Side-chain changes in a minibinder against ThiS

The target was the thiamine biosynthesis protein ThiS from unclassified Gammaproteobacteria.

Target sequence: MRITLNNEIMELDDDHSLLAVLTKRGFDQAYYAAAVNRHFIPRSLHGETLLKEGDVIEIISPMQGG

Starting binder sequence: PIVITEKVMDRIVKRDLAKGTRLLKAMIAAMNRVLKDPELRKQKTITVTADGEEYVYLRNEGQDAIDLLAEKVTARRAALAQ

A model of the two together, with the target as the first chain:
Amino acid sequence: MRITLNNEIMELDDDHSLLAVLTKRGFDQAYYAAAVNRHFIPRSLHGETLLKEGDVIEIISPMQGG
Amino acid sequence: PIVITEKVMDRIVKRDLAKGTRLLKAMIAAMNRVLKDPELRKQKTITVTADGEEYVYLRNEGQDAIDLLAEKVTARRAALAQ
């Protein structure tokens, strides 16, 4: 399944949750904001938010190296 | 410094979405610094600067404040895209 994360296409294999995507990219241990198809998703709902083919995910983060 | 309230968030996002986004990013950056620095976790308030203005909020409400501003920024972006 393919989704877009911050204008980059990403392939998902088995876990299609928003939480899985964010964990794979290293966001799960930091503060950030996430939206799916321009709808804000609070952090408490990331694990139960299932993505569909072609979903557009936006992450708001300062993107500074640590 | 200006206390970050819902009224302040609404005004900023309505009048200057880009400033609202910069404030959101500054708050996220500040909370991530708190995660990394035990001395910052002792402070009751967090002060951030956006466009030369200082804003303040309670550290223990930081996630809620980020979520509220992020919701308003995201909603405004979606409205402008339609």
């Amino acid at each position: 399944m393919r989704i877009t994360l911050n204008n980059e296409i990403m392939e998902l294999d088995d876990d299609h949750s928003l939480l899985a995507v964010l964990t794979k990219r290293g966001f799960d241990q930091a503060y950030y904001a996430a939206a799916v198809n321009r709808h804000f998703i609070p952090r408490s709902l990331h694990g139960e938010t299932l993505l569909k083919e072609g979903d557009v995910i936006e992450i708001i983060s300062p993107m500074q190296g640590g | 410094p200006i206390v970050i309230t819902e009224k302040v968030m609404d005004r900023i996002v309505k009048r200057d979405l880009a400033k609202g986004t910069r404030l959101l990013k500054a708050m996220i950056a500040a909370m991530n610094r708190v995660l990394k620095d035990p001395e910052l976790r002792k402070q009751k308030t967090i002060t951030v600067t956006a466009d030369g203005e200082e804003y303040v909020y309670l550290r223990n409400e930081g996630q809620d404040a980020i979520d509220l501003l992020a919701e308003k920024v995201t909603a405004r972006r979606a409205a402008l895209a339609q």

All structures and outcomes described here are computed predictions, untested by experiment.

The starting design served as the reference for the first step, which made Lys25→Arg and Asn32→Ala in the binder's second helix. Lys25 had rested against target Ile60, while Asn32 lay against target Tyr31 and hydrogen-bonded to its backbone. When the pair was modeled, the complex was strongly destabilized. No reliable binding geometry emerged. Alanine's side chain cannot make that hydrogen bond, a plausible cause, although the bulkier arginine may have contributed.

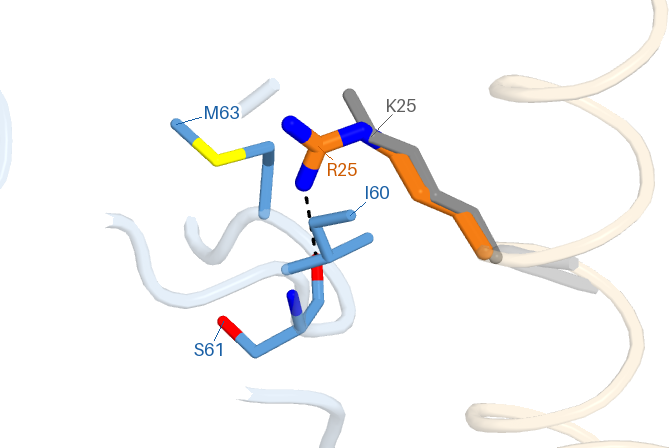
Lys25→Arg beside target Ile60, Ser61 and Met63, with the old side chain in gray, the new one in orange and target residues in blue. In every panel, a dashed line is a polar contact in that particular model; the text counts only contacts that most of the models share.

The second step made Ile28→Met and Leu35→Lys in the same helix. Ile28 had sat among target Tyr31, Tyr32, Ile60 and Pro62, and Leu35 had touched Tyr31. Against the reference, the predicted outcome was a wash, and neither change was kept. Met28 retained all four neighbors and added target Ala33, while Lys35 traded the tyrosine for a hydrogen bond to the backbone of target Gln29. The gains and losses may have canceled.

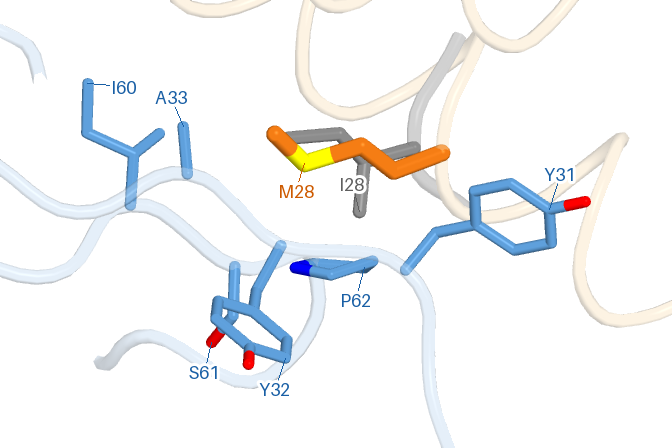
Ile28→Met among target Tyr31, Tyr32, Ala33, Ile60 and Pro62.

The third step paired Asn32→Asp, at the hydrogen bond to target Tyr31, with Arg77→Lys in the binder's fourth helix, where the arginine had only grazed target Arg38 and Ile60. With these changes, the modeled association seemed to deteriorate. Lys77 formed a salt bridge with target Glu58, but Asp32 lost the hydrogen bond, and binder Leu35 lost touch with Tyr31. Aspartate lacks asparagine's amide hydrogens, so losing a donor may have cost more than the salt bridge returned.

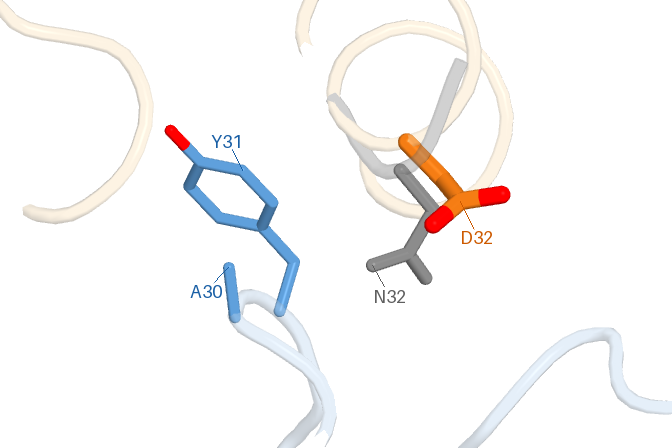
Asn32→Asp beside target Ala30 and Tyr31.

Next came Ala29→Leu and Met31→Leu in the second helix, at residues that had touched target Pro62 and Tyr31 respectively. Modeling them destabilized the complex. Both leucines kept the original partners, so the contacts did not explain the loss.

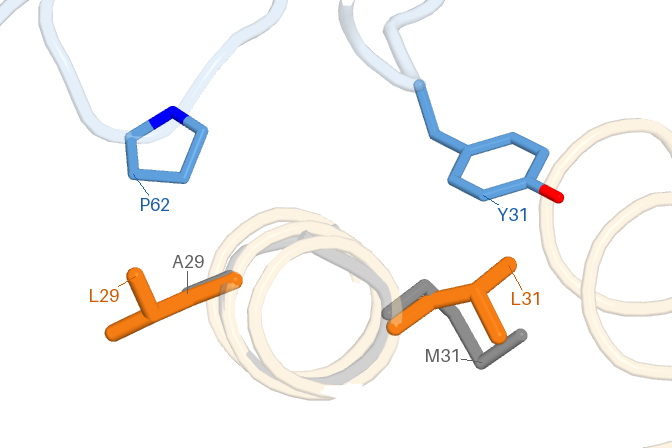
Ala29→Leu and Met31→Leu with target Tyr31 and Pro62.

The fifth step combined Ile28→Ala, amid target Tyr31, Tyr32, Ile60 and Pro62, with Ala81→Met near the binder's C-terminus, where the alanine had just brushed target Arg38. The predicted outcome was a large loss, with no dependable placement of the binder. Alanine probably left a gap that isoleucine or methionine could fill, though an effect of Met81 could not be excluded.

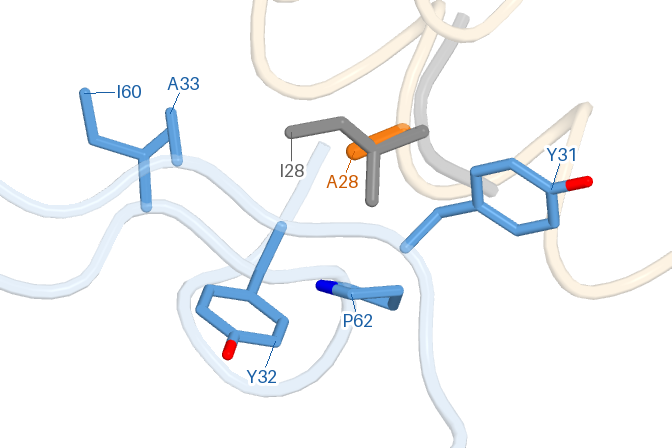
Ile28→Ala among target Tyr31, Tyr32, Ile60 and Pro62.

The sixth step made Ala29→Pro and Arg77→Gln. The binder's alanine had lain against target Pro62, and its arginine had skimmed target Arg38 and Ile60. The predicted association deteriorated sharply, and the model settled on no convincing complex. Proline lacks a backbone amide hydrogen and tends to kink helices, so it may have distorted the second helix, although its effect was not separated from that of Gln77.

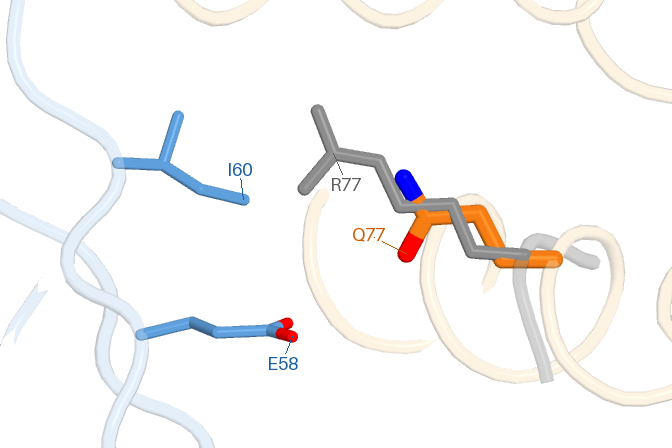
Arg77→Gln near target Glu58 and Ile60, with the variant laid onto the earlier design's pose.

The seventh step returned to Leu35→Lys, now with Ala70→Leu in the fourth helix. The old residues had touched target Tyr31 and Phe40 respectively. When this pair was modeled, the complex was greatly destabilized, and its geometry became uncertain. Since Lys35 had been tolerated alongside Met28, suspicion fell mainly on Leu70. An alanine already touching an aromatic ring may leave no room for three more carbons.

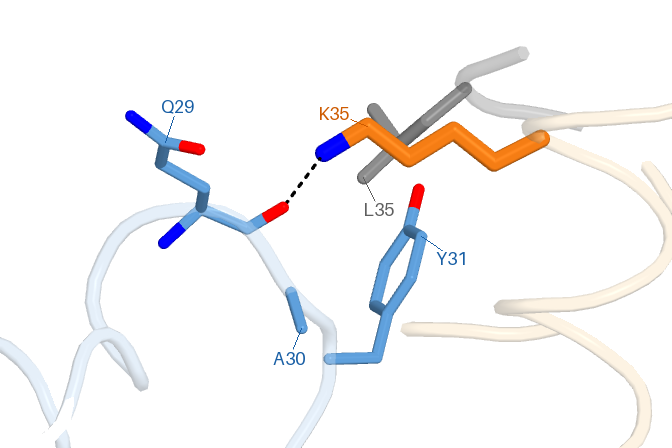
Leu35→Lys near target Gln29, Ala30 and Tyr31.

The eighth step joined Lys25→Gln, next to target Ile60, with Ile28→Met, in the cluster of target Tyr31, Tyr32, Ile60 and Pro62. Predicted binding came out level with the reference, which was retained. Gln25 hydrogen-bonded to the backbone of target Ser61 and touched Pro62, and Met28 added target Ala33 and Ser61, but binder Ala29 lost Pro62. Methionine again looked an acceptable hydrophobic substitute, though the extra contacts brought no net benefit.

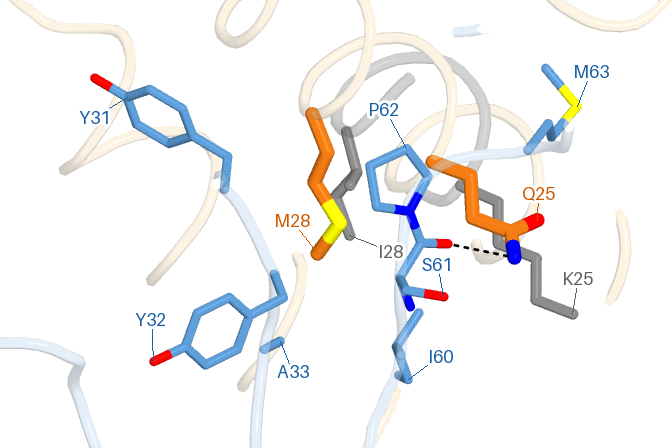
Ile28→Met and Lys25→Gln with target Tyr31, Tyr32, Ile60, Ser61 and Pro62.

The ninth step made Glu61→Arg and Thr74→Ile. Glu61, in a binder loop, had no lasting contact with the target, while Thr74, in the fourth helix, had touched target His39 and Phe40. With these changes, the modeled association seemed to improve, and this design became the reference. Ile74 kept both partners and also reached target Ala35 and Ile60. Replacing a hydroxyl with a larger hydrocarbon group probably suited this largely nonpolar patch. Arg61 still made no consistent contact, but an indirect contribution remained possible.

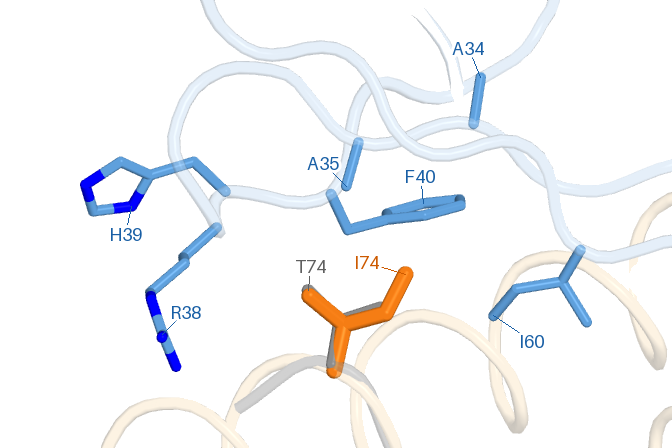
Thr74→Ile among target Ala35, His39, Phe40 and Ile60.

The tenth step made Asn32→Leu and Arg33→Tyr in the second helix. Asn32 had supplied the hydrogen bond to target Tyr31, whereas Arg33 had no regular partner on the target. In the model, the complex was severely destabilized, and the binder found no trustworthy position. Alanine, aspartate and leucine at position 32 had now all accompanied losses. Each came with another change, but their shared inability to donate a side-chain hydrogen bond suggested a common cause.

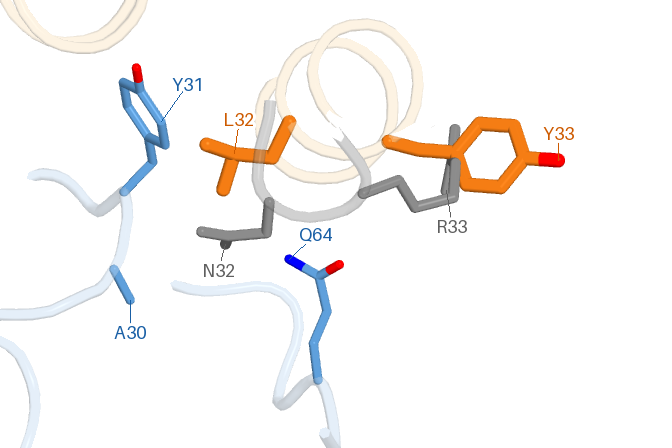
Asn32→Leu and Arg33→Tyr near target Ala30, Tyr31 and Gln64, with the variant laid onto the earlier design's pose.

The eleventh step made Asp67→Glu and Glu71→Lys, one turn apart in the fourth helix, where both old residues had leaned on target Phe40. Relative to the reference, the predicted outcome was a gain, and both changes were carried into a new reference. Each residue kept Phe40, while Glu67 also touched target Pro42 and hydrogen-bonded to the backbone of target Arg43. Binder Ile28 picked up target Ser61 as well. Glutamate's extra methylene probably supplied the reach, and Lys71 may have steadied it through an opposite charge, but their shares were unresolved.

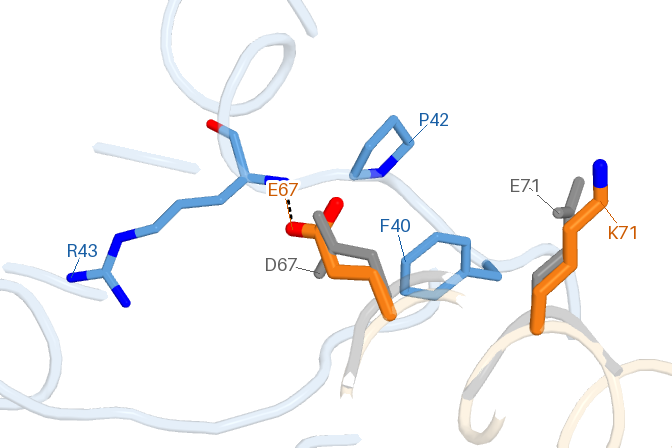
Asp67→Glu and Glu71→Lys with target Phe40, Pro42 and Arg43.

The twelfth step made Lys71→Gly and Ile74→Val. Lys71 had lain along target Phe40, and in this reference Ile74 touched target Ala35, Arg38, His39, Phe40 and Ile60. The modeled association deteriorated greatly, leaving no credible bound arrangement. Both changes removed carbon from around Phe40, and glycine also favors helices poorly, so either thinner packing or a looser helix could have been responsible.

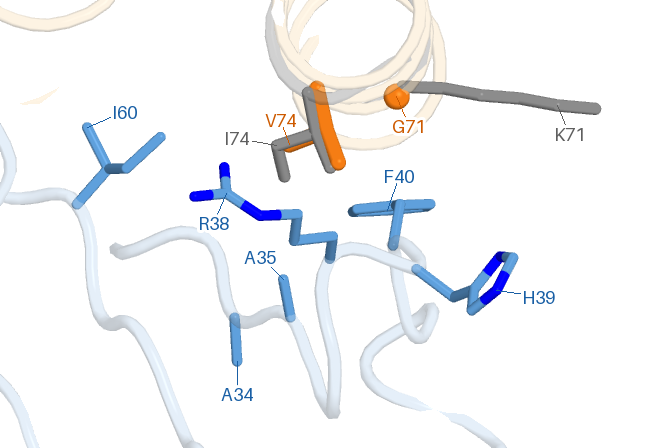
Ile74→Val and Lys71→Gly near target Ala35, His39, Phe40 and Ile60, with the variant laid onto the earlier design's pose.

The thirteenth step paired Leu35→Ile, beside target Tyr31, with Ala81→Gly, at the fringe of target Arg38. When these were modeled, the complex was essentially unaffected, and the reference stood. Ile35 still met the tyrosine, and Gly81 remained marginal. The backbone of binder Gln82 gained a hydrogen bond to Arg38, while binder Ile28 lost target Ser61. Swapping one hydrophobic isomer for another apparently preserved what mattered.

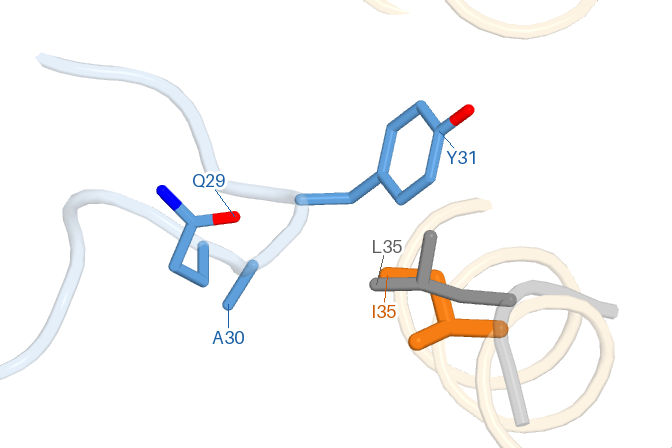
Leu35→Ile beside target Gln29, Ala30 and Tyr31.

The fourteenth step made Leu24→Val and Lys25→Gln in the second helix. Both had touched target Ile60, and Lys25 by now also reached target Pro62 and Gly66. The predicted outcome for binding was a loss. Val24 scarcely reached Ile60, and Gln25 moved to target Met63. Because Gln25 had been tolerated earlier, the shorter valine was the likelier cause, although the glutamine had different surroundings this time.

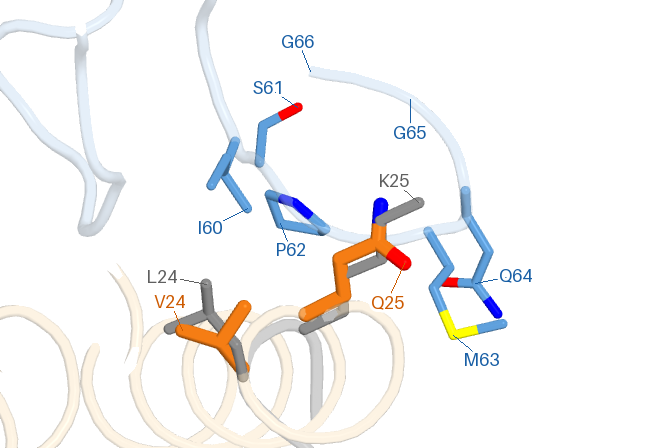
Lys25→Gln and Leu24→Val beside target Ile60, Pro62, Met63 and Gly66.

The fifteenth step combined Leu35→Ser with Arg77→Gln. Leu35 had rested on target Tyr31, and in this reference Arg77 hydrogen-bonded to the backbone of target Gly65. With this pair, the predicted association seemed to weaken. Ser35 only brushed target Ala30 and Tyr31, Gln77 lost the hydrogen bond and merely grazed target Arg38 and Glu58, and binder Ile28 lost target Ser61. Both replacements were probably too short to do their predecessors' work.

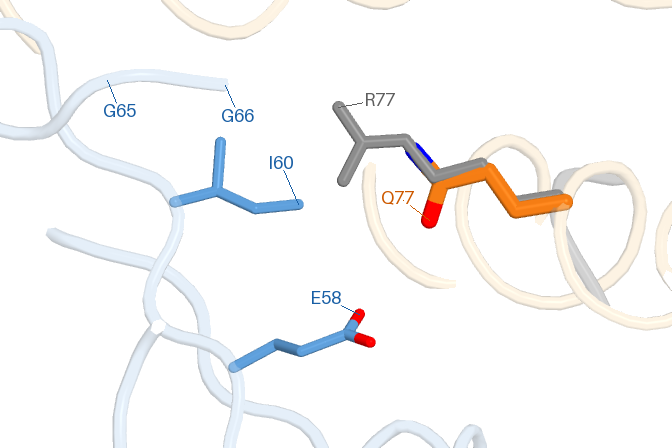
Arg77→Gln near target Glu58, Ile60, Gly65 and Gly66.

The sixteenth step made Leu35→Gln and Lys71→Asn, at binder residues that had touched target Tyr31 and Phe40 respectively. The modeled complex was destabilized. Both contacts survived, and Gln35 added a hydrogen bond to the backbone of target Gln29, though binder Ile28 again lost target Ser61. The contacts gave no clear explanation. Since polar lysine had once been tolerated at position 35, the shorter, less helix-friendly Asn71 was a reasonable suspect.

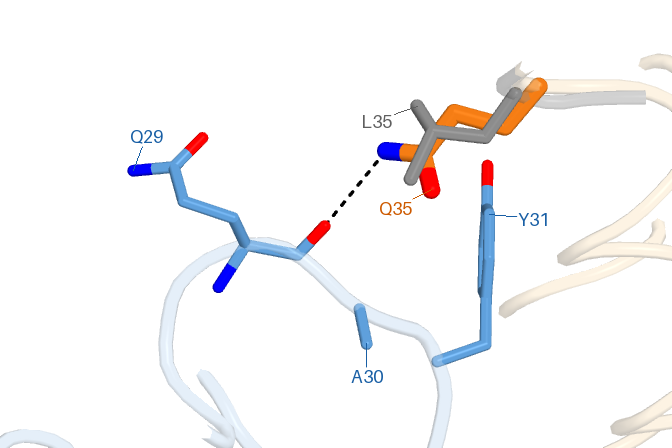
Leu35→Gln beside target Gln29, Ala30 and Tyr31.

The seventeenth step made Thr21→Glu in the second helix and Gln63→Leu in the fourth. Thr21 had lightly touched target Gly65 and Gly66, and Gln63 had lain against target Tyr31. Compared with the reference, the predicted outcome was a large loss. Glu21 had no persistent target contact, and Leu63 kept the tyrosine. Binder Arg77 gained a salt bridge with target Glu58, while binder Ile28 lost target Ser61. These modest shifts did not account for so large a drop.

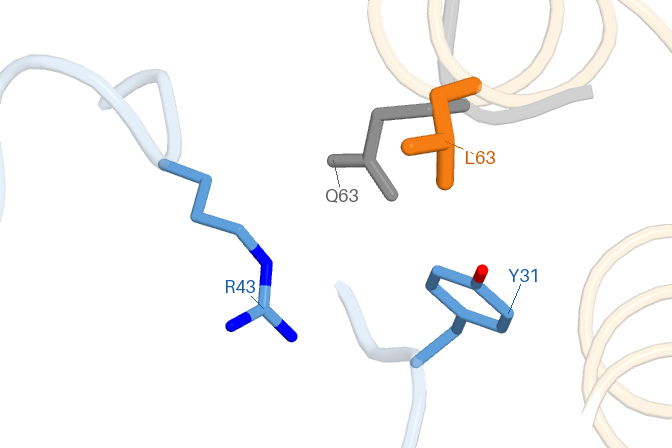
Gln63→Leu with target Tyr31 and Arg43.

The best design overall was the one from the eleventh step, carrying Glu61→Arg, Asp67→Glu, Glu71→Lys and Thr74→Ile. It was predicted to bind far better than the starting design, with a confidently modeled interface.

Final binder sequence: PIVITEKVMDRIVKRDLAKGTRLLKAMIAAMNRVLKDPELRKQKTITVTADGEEYVYLRNRGQDAIELLAKKVIARRAALAQ

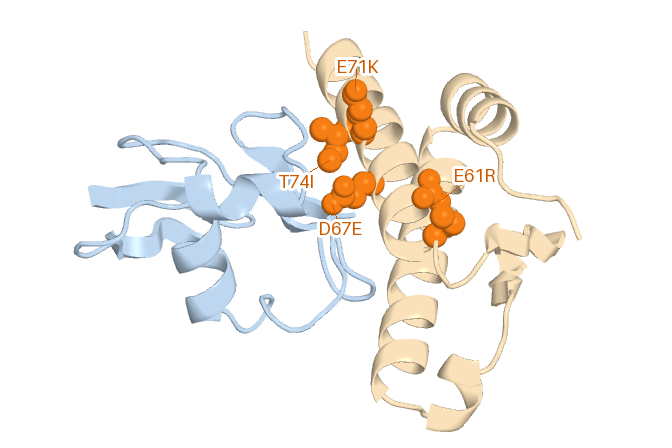
The whole final complex, with the target in pale blue, the binder in pale orange and the side chains that differ from the start as orange spheres.

Although every change was tested in a pair, the predictions favored a consistent treatment of this target. Around target Tyr31, Ile60 and Pro62, they favored a binder helix with substantial hydrophobic side chains: leucine at 24, isoleucine or methionine at 28, and leucine or isoleucine at 35, where lysine was tolerated only alongside Met28. Asn32 complemented these by hydrogen-bonding to the target backbone, and Ala29, Met31, Gln63 and Ile66 completed the binder's packing there.

Around target Phe40, the predictions favored a small alanine at binder position 70, a larger hydrophobic isoleucine at 74, and long side chains at 67 and 71, with glutamate reaching the backbone of target Arg43 and lysine lying against the ring. They also favored keeping binder Arg77, which reached the backbone of target Gly65. They argued against shrinking binder residues 24, 28 or 74, enlarging 29 or 70, removing the donor at 32, or placing proline or glycine within the contacting stretches of helix. An added salt bridge to target Glu58 or hydrogen bond to target Gln29 never sufficed for a predicted gain, and both improvements came with existing contacts preserved and extended.